Target, 60S ribosomal protein L23 from flowering plants: MSKRGRGGSAGNKFRMSLGLPVAATVNCADNTGAKNLYIISVKGIKGRLNRLPSACVGDMVMATVKKGKPDLRKKVMPAVIVRQRKPWRRKDGVFMYFEDNAGVIVNPKGEMKGSAITGPIGKECADLWPRIASAANAIV
Starting binder, a nanobody: EVQLVESGGGVVQPGGSLRLSCVASRIIVRDNLMAWYRQTPGNQRDWLATIDADDVTYYADSVKGRFTVSRDNAKNTVYLQMNSLRPEDTALYYCRDIDGDYWGQGTLVTVSS

The two are predicted to dock like this:
Amino acid sequence: MSKRGRGGSAGNKFRMSLGLPVAATVNCADNTGAKNLYIISVKGIKGRLNRLPSACVGDMVMATVKKGKPDLRKKVMPAVIVRQRKPWRRKDGVFMYFEDNAGVIVNPKGEMKGSAITGPIGKECADLWPRIASAANAIV
Amino acid sequence: EVQLVESGGGVVQPGGSLRLSCVASRIIVRDNLMAWYRQTPGNQRDWLATIDADDVTYYADSVKGRFTVSRDNAKNTVYLQMNSLRPEDTALYYCRDIDGDYWGQGTLVTVSS
């Protein structure tokens, strides 16, 4: 039972606060040459009946690069959110947040296009995406 | 000024097909990230499909395999071929230039028996 009464219960998946709506722009934290990522859609595993309007750390999104190397711009690519400003509660009751919103470019399998990540990534992202976790310098 | 004009909407039975057209002026569809969205009342616009300058196409899971985006560069026109239509595809369909943030007026598609 949650101490804070936030709905949901202990189980296989812990609910996170959604901080990144469609049309948000986030920093690109990898070394591909992209400066930012514009969120076009959030990929959902529940289909459209329970479609989430926003993403959180660990979600895969479809995005485009609005600033960065020309060969990355004007394309759609998957990306995974690694940091979010909006606080969320973890299972142990600790609230977490980052100072920015950030994502990294991946292929559909979750393999990074870049080789390195600037700054920390959330543990929730690292738990879901081993290839991203391998490229991270810090997991918080 | 940039204009995107959608057409081809209408009423169709479930299982039917429609082709939507989006004629652009003052932008070149070949050079831009062109997309289709749809909207039901009270909801935000949902992304459906995109075609990029290299003719690579991208689809939302909800329409993959049923919808096809294409373009005719000579006519400066983007198309959305919609097959196997379902009642939940009923919506106002918009063409968009993602990079320029330009939208068309929308064309209504109604799928009902």
């Amino acid at each position: 039972m949650s101490k804070r009464g936030r709905g949901g219960s202990a189980g296989n998946k812990f609910r996170m606060s959604l901080g990144l709506p469609v049309a948000a722009t986030v920093n690109c934290a990898d070394n591909t040459g992209a400066k930012n990522l514009y969120i076009i859609s959030v990929k959902g595993i529940k289909g459209r009946l329970n479609r989430l309007p926003s993403a959180c750390v660990g979600d895969m999104v479809m995005a485009t690069v609005k600033k960065g190397k020309p060969d990355l711009r004007k394309k759609v690519m998957p990306a995974v959110i690694v940091r979010q400003r909006k606080p969320w509660r973890r299972k142990d009751g600790v609230f977490m947040y980052f100072e920015d919103n950030a994502g990294v470019i991946v292929n559909p399998k979750g393999e990074m296009k870049g080789s390195a990540i600037t700054g920390p990534i959330g543990k929730e992202c690292a738990d879901l995406w081993p290839r991203i976790a391998s490229a991270a310098n810090a997991i918080v | 000024e940039v204009q995107l004009v959608e057409s081809g909407g209408g009423v169709v039975q479930p299982g039917g097909s429609l082709r939507l057209s989006c004629v652009a002026s003052r932008i070149i569809v070949r050079d831009n990230l062109m997309a289709w969205y749809r909207q039901t009342p009270g909801n935000q616009r949902d992304w459906l499909a995109t075609i990029d300058a290299d003719d690579v196409t991208y689809y939302a899971d909800s329409v993959k395999g049923r919808f096809t985006v294409s373009r005719d560069n000579a006519k400066n026109t983007v198309y959305l071929q919609m097959n196997s239509l379902r009642p939940e595809d009923t919506a106002l369909y918009y063409c968009r230039d993602i990079d320029g943030d330009y939208w068309g007026q929308g064309t209504l598609v109604t799928v009902s028996s």

The binder is numbered sequentially along the chain shown, not by an antibody scheme. L23 is part of the large ribosomal subunit. The site joins strand residues of the target (Tyr38, Ile40, Ser41, Thr64, Val76) to loop lysines (Lys66, Lys74, Lys75), so a partly greasy surface lies beside strong positive charge. In the starting model, the binder's Leu33 covers Thr64, Lys74, Lys75 and Val76, Trp47 rests on Ile40 and Ser41, and Thr50 and Tyr58 meet Val76. Asp31 and Ile98 make backbone hydrogen bonds to Lys74 and Lys66, Arg96 hydrogen-bonds to Tyr38, and Asp99 lies against Lys74. All structures and outcomes here are model predictions; none has been tested by experiment. Each round is compared with the parent sequence, the best design so far.

Problem: L33D, T50V and R96V change three contact residues: Leu33 on its four target neighbors, Thr50 on Val76, and Arg96 bonded to Tyr38. What happens?

Solution: The trio is strongly disfavored by the calculation, and the parent sequence stays. The model finds no reliable placement, so there are no new contacts to read. A likely factor is the loss of Leu33's greasy surface and Arg96's polar group together.

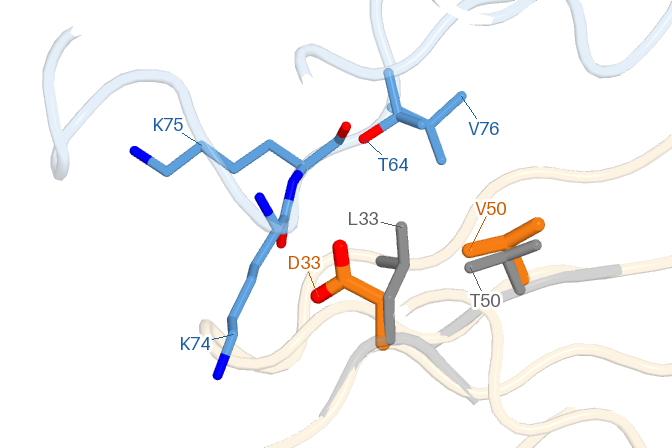
L33D and T50V near target residues Thr64, Lys74, Lys75 and Val76, with the old side chains gray, the new ones orange and the target blue. In every panel, a dashed line is a polar contact in that particular model; the discussion ignores those that don't recur across predictions.

Problem: D31Q, L33Y and Y58V are made together. Asp31 holds Lys74 through its backbone, Leu33 covers the strand and lysines, and Tyr58 touches Val76. Is this an improvement?

Solution: The variant comes out far behind in the prediction, and the parent sequence is kept. Its pose is too uncertain to interpret. Tyrosine is larger and more polar than leucine, which may suit Leu33's place poorly, but the round cannot separate the three mutations.

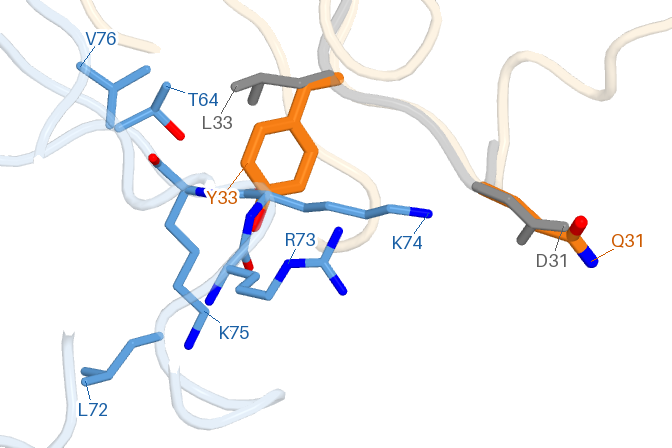
L33Y and D31Q, laid onto the earlier pose, near target residues Thr64, Lys74, Lys75 and Val76.

Problem: D52T removes an acid that only grazes Lys74 and Lys75. I98T alters a residue whose backbone bonds to Lys66. Do these smaller, polar side chains serve?

Solution: Computed binding goes sharply down, and the parent sequence is unchanged. No trustworthy pose emerges. One possible reason is that threonine gives up aspartate's negative charge near two lysines.

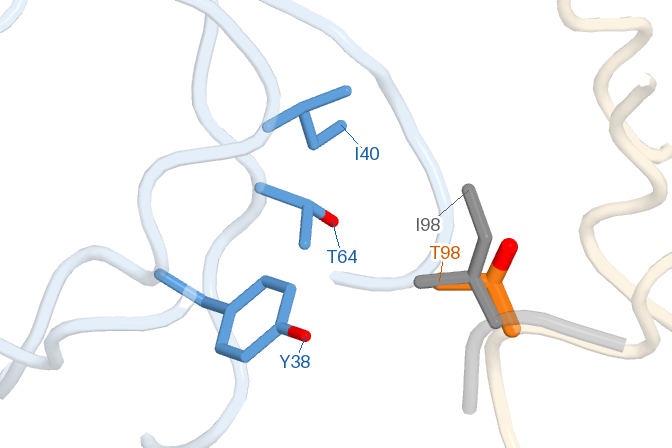
I98T, laid onto the earlier pose, near target residues Tyr38, Ile40 and Thr64.

Problem: D31I, L33I and D52I put isoleucine at three places: the backbone partner of Lys74, the leucine on the strand and lysines, and the acid grazing Lys74 and Lys75. Does more greasy surface help?

Solution: It is computed to be very unfavorable, so nothing is carried forward. The model does not settle on a clear arrangement. Two negative charges disappear beside a positive surface, which may outweigh any greasy gain.

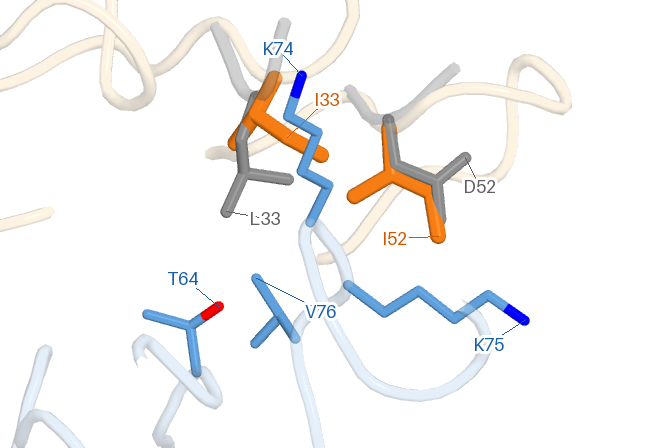
L33I and D52I, laid onto the earlier pose, near target residues Thr64, Lys74, Lys75 and Val76.

Problem: L33M swaps one greasy residue for another over Thr64, Lys74, Lys75 and Val76, while D99W replaces the acid against Lys74 with a large aromatic. How does the pair fare?

Solution: It is a much poorer predicted binder, and the parent sequence remains. Neither new side chain can be placed with confidence. Tryptophan's bulk and lack of charge make it a doubtful substitute for aspartate, though L33M may share the blame.

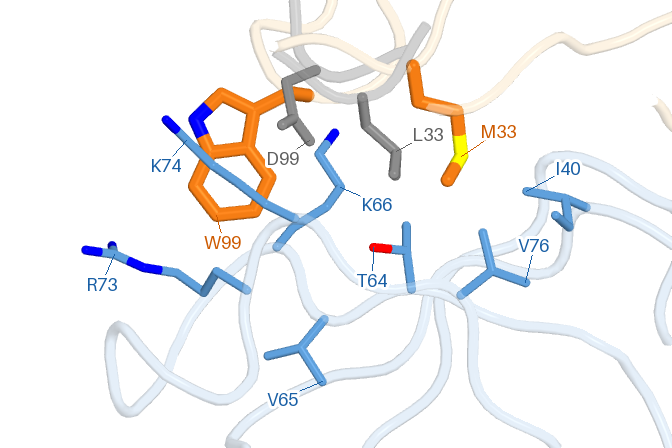
D99W and L33M near target residues Thr64, Lys66, Lys74 and Val76.

Problem: A53V, V56K and G100N all fall where the binder has no steady contact with the target. Can they matter?

Solution: They do: the variant comes out ahead in the prediction and becomes the parent sequence. Val53 now rests on Lys74, while Lys56 and Asn100 still touch nothing steadily. Valine's larger greasy surface may contribute, but the three mutations were not separated.

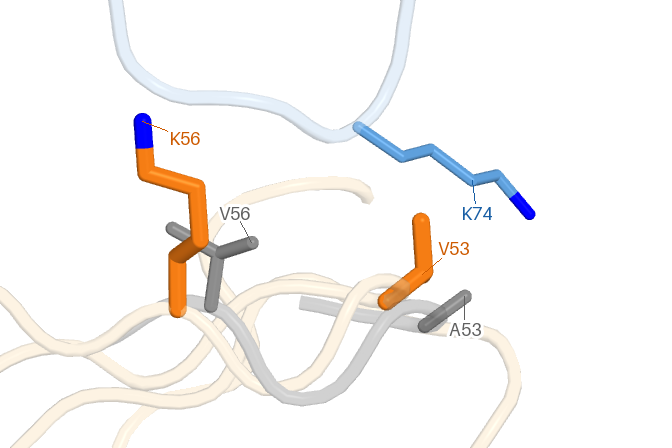
A53V and V56K near target residue Lys74.

Problem: N32I, D52G and D99S change three residues near Lys74. Asn32 touches it lightly, Asp52 brushes it along with Lys75 and Val76, and Asp99 lies against it. What follows?

Solution: The trio is heavily disfavored by the calculation, and the parent sequence holds. The binder shifts to a different pose, in which Ile32 and Gly52 make no steady contact and Ser99 bonds to Lys123 through its backbone. Losing two acids near the lysines may loosen the original arrangement.

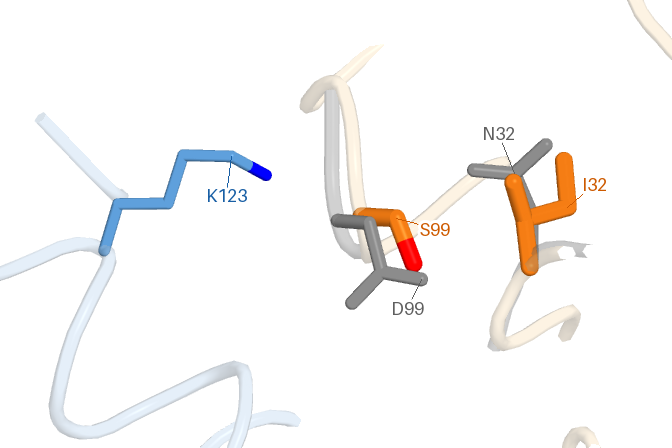
D99S and N32I near target residue Lys123, with the old binder laid onto the new pose.

Problem: T50F puts a large aromatic where Thr50 meets Val76, and D99S shortens the acid's list of talents to a small polar group against Lys74. Does the added surface pay?

Solution: Computed binding falls a long way, so the parent sequence stays. Yet Phe50 reaches both Ile40 and Val76, Ser99 still touches Lys74, Val53 gains Lys75 and Tyr58 gains Met62; only Leu33's contact with Lys75 is lost. The contacts do not explain the drop, though the missing charge at position 99 may matter.

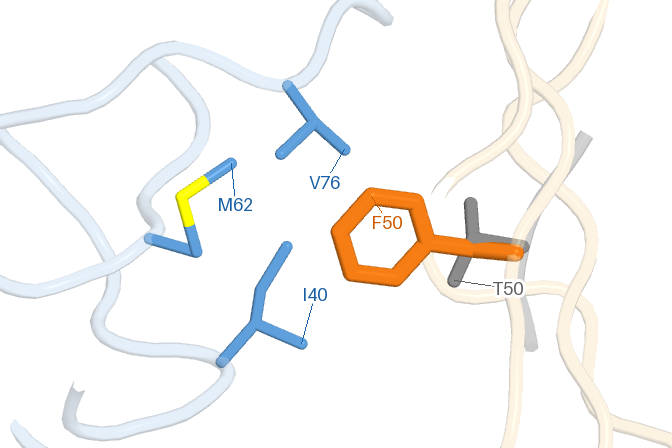
T50F near target residues Ile40, Met62 and Val76.

Problem: T50A is made alone, trimming the side chain that rests on Val76. What does the smaller residue do?

Solution: It is a better predicted binder and becomes the parent sequence. Ala50 only grazes Val76, while the binder's Gln44 now touches Pro53. With a single mutation, the credit is clear; a small side chain may simply fit this spot with less crowding.

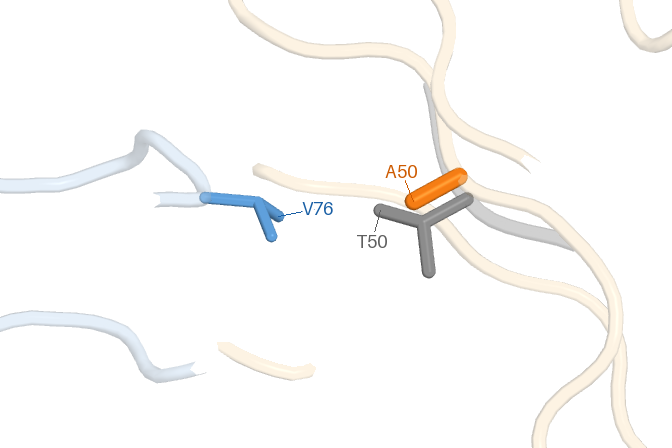
T50A near target residue Val76.

Problem: V53G, D54T and Y58R alter one loop region. Val53 rests on Lys74, Asp54 forms a salt bridge with Lys75, and Tyr58 touches Val76. Can the interface absorb this?

Solution: The variant falls far behind in the prediction and is dropped. The model offers no dependable pose. Removing an acid and adding arginine both make the binder more positive against a lysine-rich surface, a plausible source of repulsion.

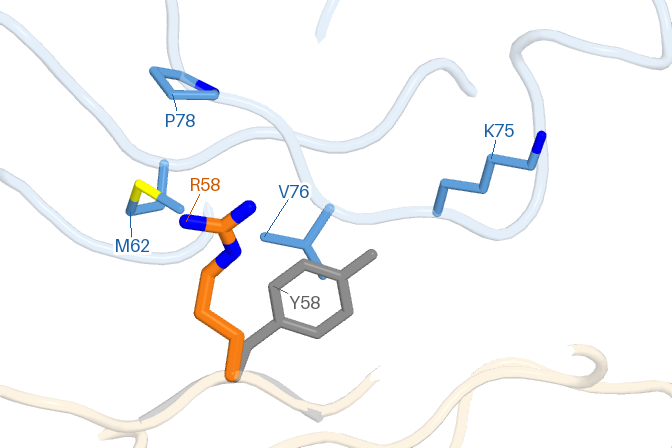
Y58R, laid onto the earlier pose, near target residues Met62, Lys75 and Val76.

Problem: D31G, A50I and R96Y touch three points: the backbone bond to Lys74, the light contact with Val76, and the hydrogen bond to Tyr38. Is the balance good?

Solution: It is computed to be highly unfavorable, and the parent sequence persists. Gly31 keeps its backbone bond, Ile50 covers Ile40 and Val76, and Tyr58 gains Met62. But Tyr96 merely grazes Tyr38 and Lys66, Gln44 leaves Pro53, and Asp54 loses its salt bridge to Lys75. Those lost polar links may cost more than the greasy contacts return.

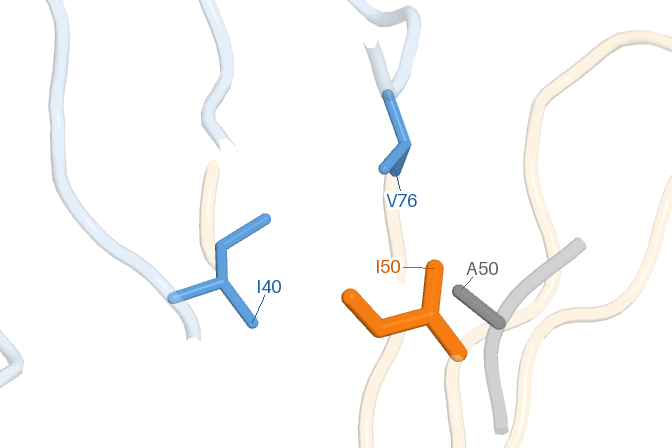
A50I near target residues Ile40 and Val76.

Problem: L33I, R96T and D99E look mild. Leu33 covers Thr64, Lys74 and Val76, Arg96 bonds to Tyr38, and Asp99 lies against Lys74. Are they harmless?

Solution: No, the calculation strongly disfavors them, and the parent sequence stands. Ile33 keeps its neighbors and adds Lys75. Glu99 turns to Thr64 and Lys66, with hydrogen bonds to both, the latter through its backbone. Tyr37 and Tyr58 gain bonds to the backbone of Ile40 and Val76, while Ile98's backbone bond moves from Lys66 to Tyr38. Thr96 touches nothing steadily, and Gln44 leaves Leu52. Contact gains do not account for the result; losing arginine's bond to Tyr38 may be part of it.

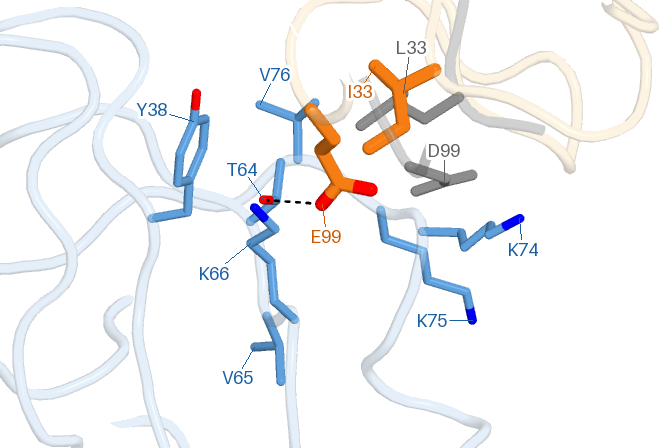
L33I and D99E near target residues Thr64, Lys66, Lys74 and Val76.

Problem: D31Y and L33E change the backbone partner of Lys74 and the leucine over Thr64, Lys74 and Val76. Could an acid at position 33 exploit the lysines?

Solution: Computed binding goes down by a large margin, and the parent sequence is retained. No pose is clear enough to show a new salt bridge. Glutamate's charge may sit poorly against the greasy part of the site.

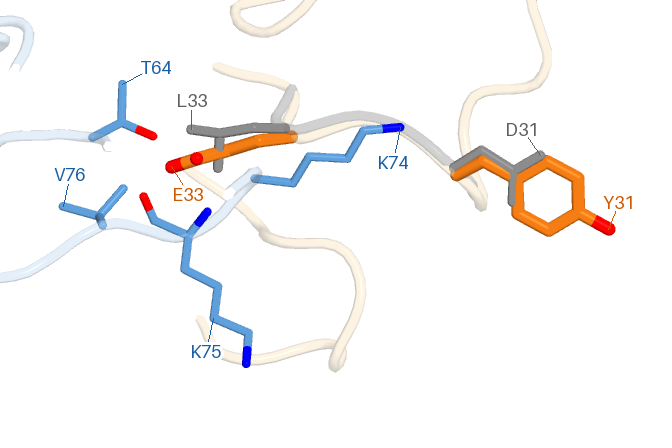
D31Y and L33E, laid onto the earlier pose, near target residues Thr64, Lys74, Lys75 and Val76.

Problem: L33Q makes the same leucine polar, and D52L makes the acid resting on Lys75 greasy. Does exchanging the two characters work?

Solution: The pair is a far poorer predicted binder, so the parent sequence continues. The placement is again unreliable. Each mutation seems mismatched to its surroundings: polar where leucine met Val76, uncharged where aspartate met lysine.

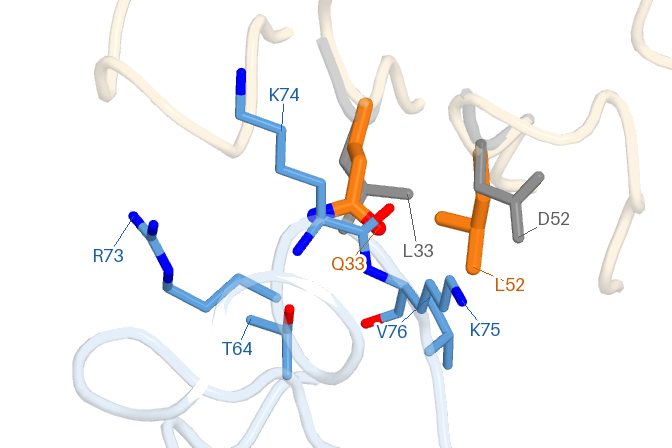
L33Q and D52L, laid onto the earlier pose, near target residues Thr64, Lys74, Lys75 and Val76.

Problem: N32T changes a residue that grazes Lys74, and L33A cuts back the leucine over Thr64, Lys74 and Val76. Is less side chain enough?

Solution: The variant trails far behind in the prediction and is not kept. Ala33 only grazes Lys74, and Thr32 has no steady contact. Trp47 and Tyr58 gain Met62, and Tyr58 also bonds to the backbone of Val76, but Gln44 loses Pro53. Alanine probably offers too little greasy surface here.

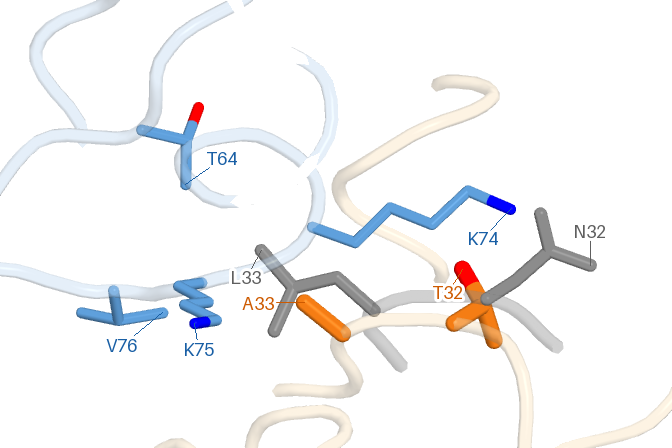
L33A and N32T near target residues Thr64, Lys74, Lys75 and Val76.

Problem: R96Y, I98F and D99L rework the third loop, where Arg96 bonds to Tyr38, Ile98's backbone bonds to Lys66, and Asp99 lies against Lys74. Can bulk replace charge?

Solution: The set is computed to be deeply unfavorable, and the parent sequence survives. No pose can be trusted. Two charged side chains are gone at once, a likely but unproven cause.

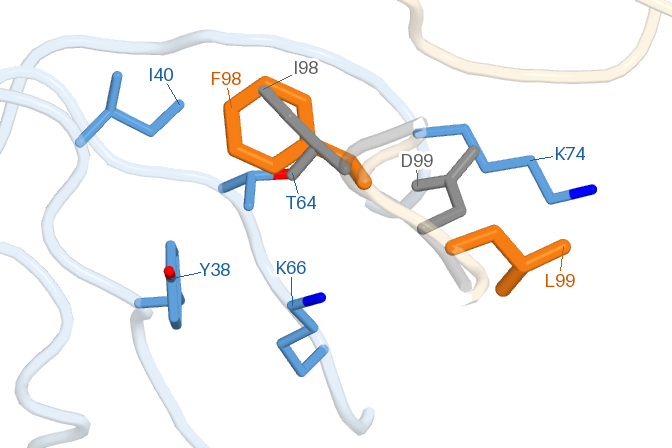
I98F and D99L, laid onto the earlier pose, near target residues Tyr38, Ile40, Lys66 and Lys74.

Problem: D55G removes an acid with no steady contact, and Y58V trims the aromatic resting on Val76. What is the effect?

Solution: The pair is favored by the calculation and enters the parent sequence. Val58 still rests on Val76, and Gly55 still touches nothing steadily. A compact greasy residue appears sufficient at position 58, though the two mutations' shares are unknown.

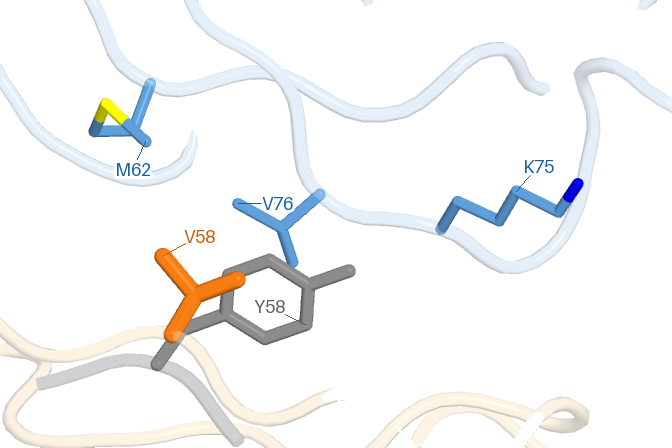
Y58V near target residues Met62, Lys75 and Val76.

Problem: L33D and D54Y change the leucine over Thr64, Lys74, Lys75 and Val76 and the acid paired with Lys75. Can new partners make up for the old?

Solution: Not in the prediction, where the variant comes out behind, and the parent sequence stays. In a different pose, Asp33 hydrogen-bonds to Ser41 and forms a salt bridge with Arg51, while Tyr54 bonds to Arg51's backbone and lies on Arg51, Leu52 and Pro53. These contacts look reasonable, but they replace the greasy cover and the Lys75 salt bridge, which may explain the loss.

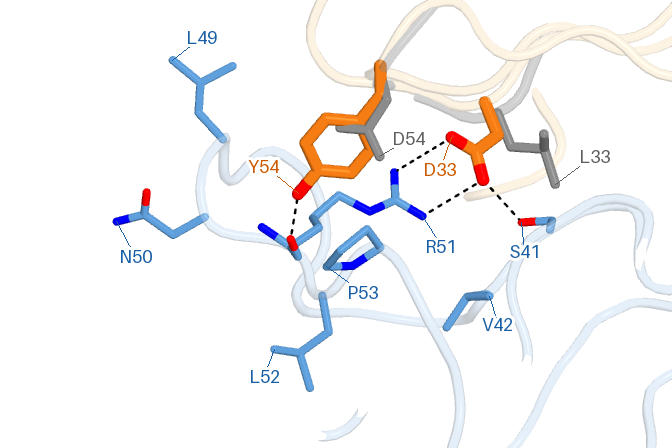
L33D and D54Y near target residues Ser41, Arg51, Leu52 and Pro53, with the old binder laid onto the new pose.

The best design carries A53V, V56K, G100N, T50A, D55G and Y58V, and is a far better predicted binder than the start: EVQLVESGGGVVQPGGSLRLSCVASRIIVRDNLMAWYRQTPGNQRDWLAAIDVDGKTVYADSVKGRFTVSRDNAKNTVYLQMNSLRPEDTALYYCRDIDNDYWGQGTLVTVSS

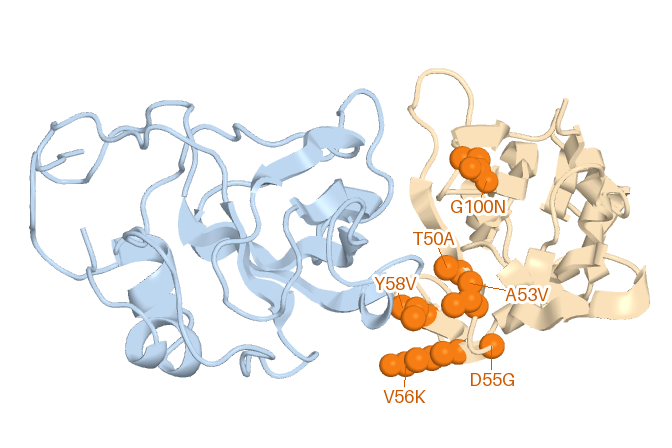
The whole final complex, with the target pale blue, the binder pale orange, and the side chains that differ from the start as orange spheres.

What does this target want from a binder? The predictions favor leucine at position 33, over Thr64, Lys74, Lys75 and Val76. Acidic, polar, aromatic, smaller and even similar greasy replacements all fell behind, though always alongside other mutations. Around it, the lysines call for acids: Asp52 and Asp54 at Lys75, Asp99 at Lys74, and Asp61 at Lys43. Every replacement tried at 52, 54 and 99 lost, again never alone, and even glutamate at 99 did not rescue its round.

Arg96, bonded to Tyr38, is also best kept, as is Ile98, which rests on Ile40 and bonds to Lys66 through its backbone. Asp31 holds Lys74 through its backbone too, so its side chain is not what makes that bond, yet no round that changed it succeeded.

Near Val76, compact residues do well. Alanine at 50 is the one gain that belongs to a single mutation, while valine, isoleucine and phenylalanine there all appeared in losing sets. Valine at 58 lost in one set and won in another, so its company matters. Valine at 53, on Lys74, came with a gain. The predictions advise against stripping acids from the lysine side, adding positive charge there, or judging a design by its number of contacts, since several variants gained contacts and still lost.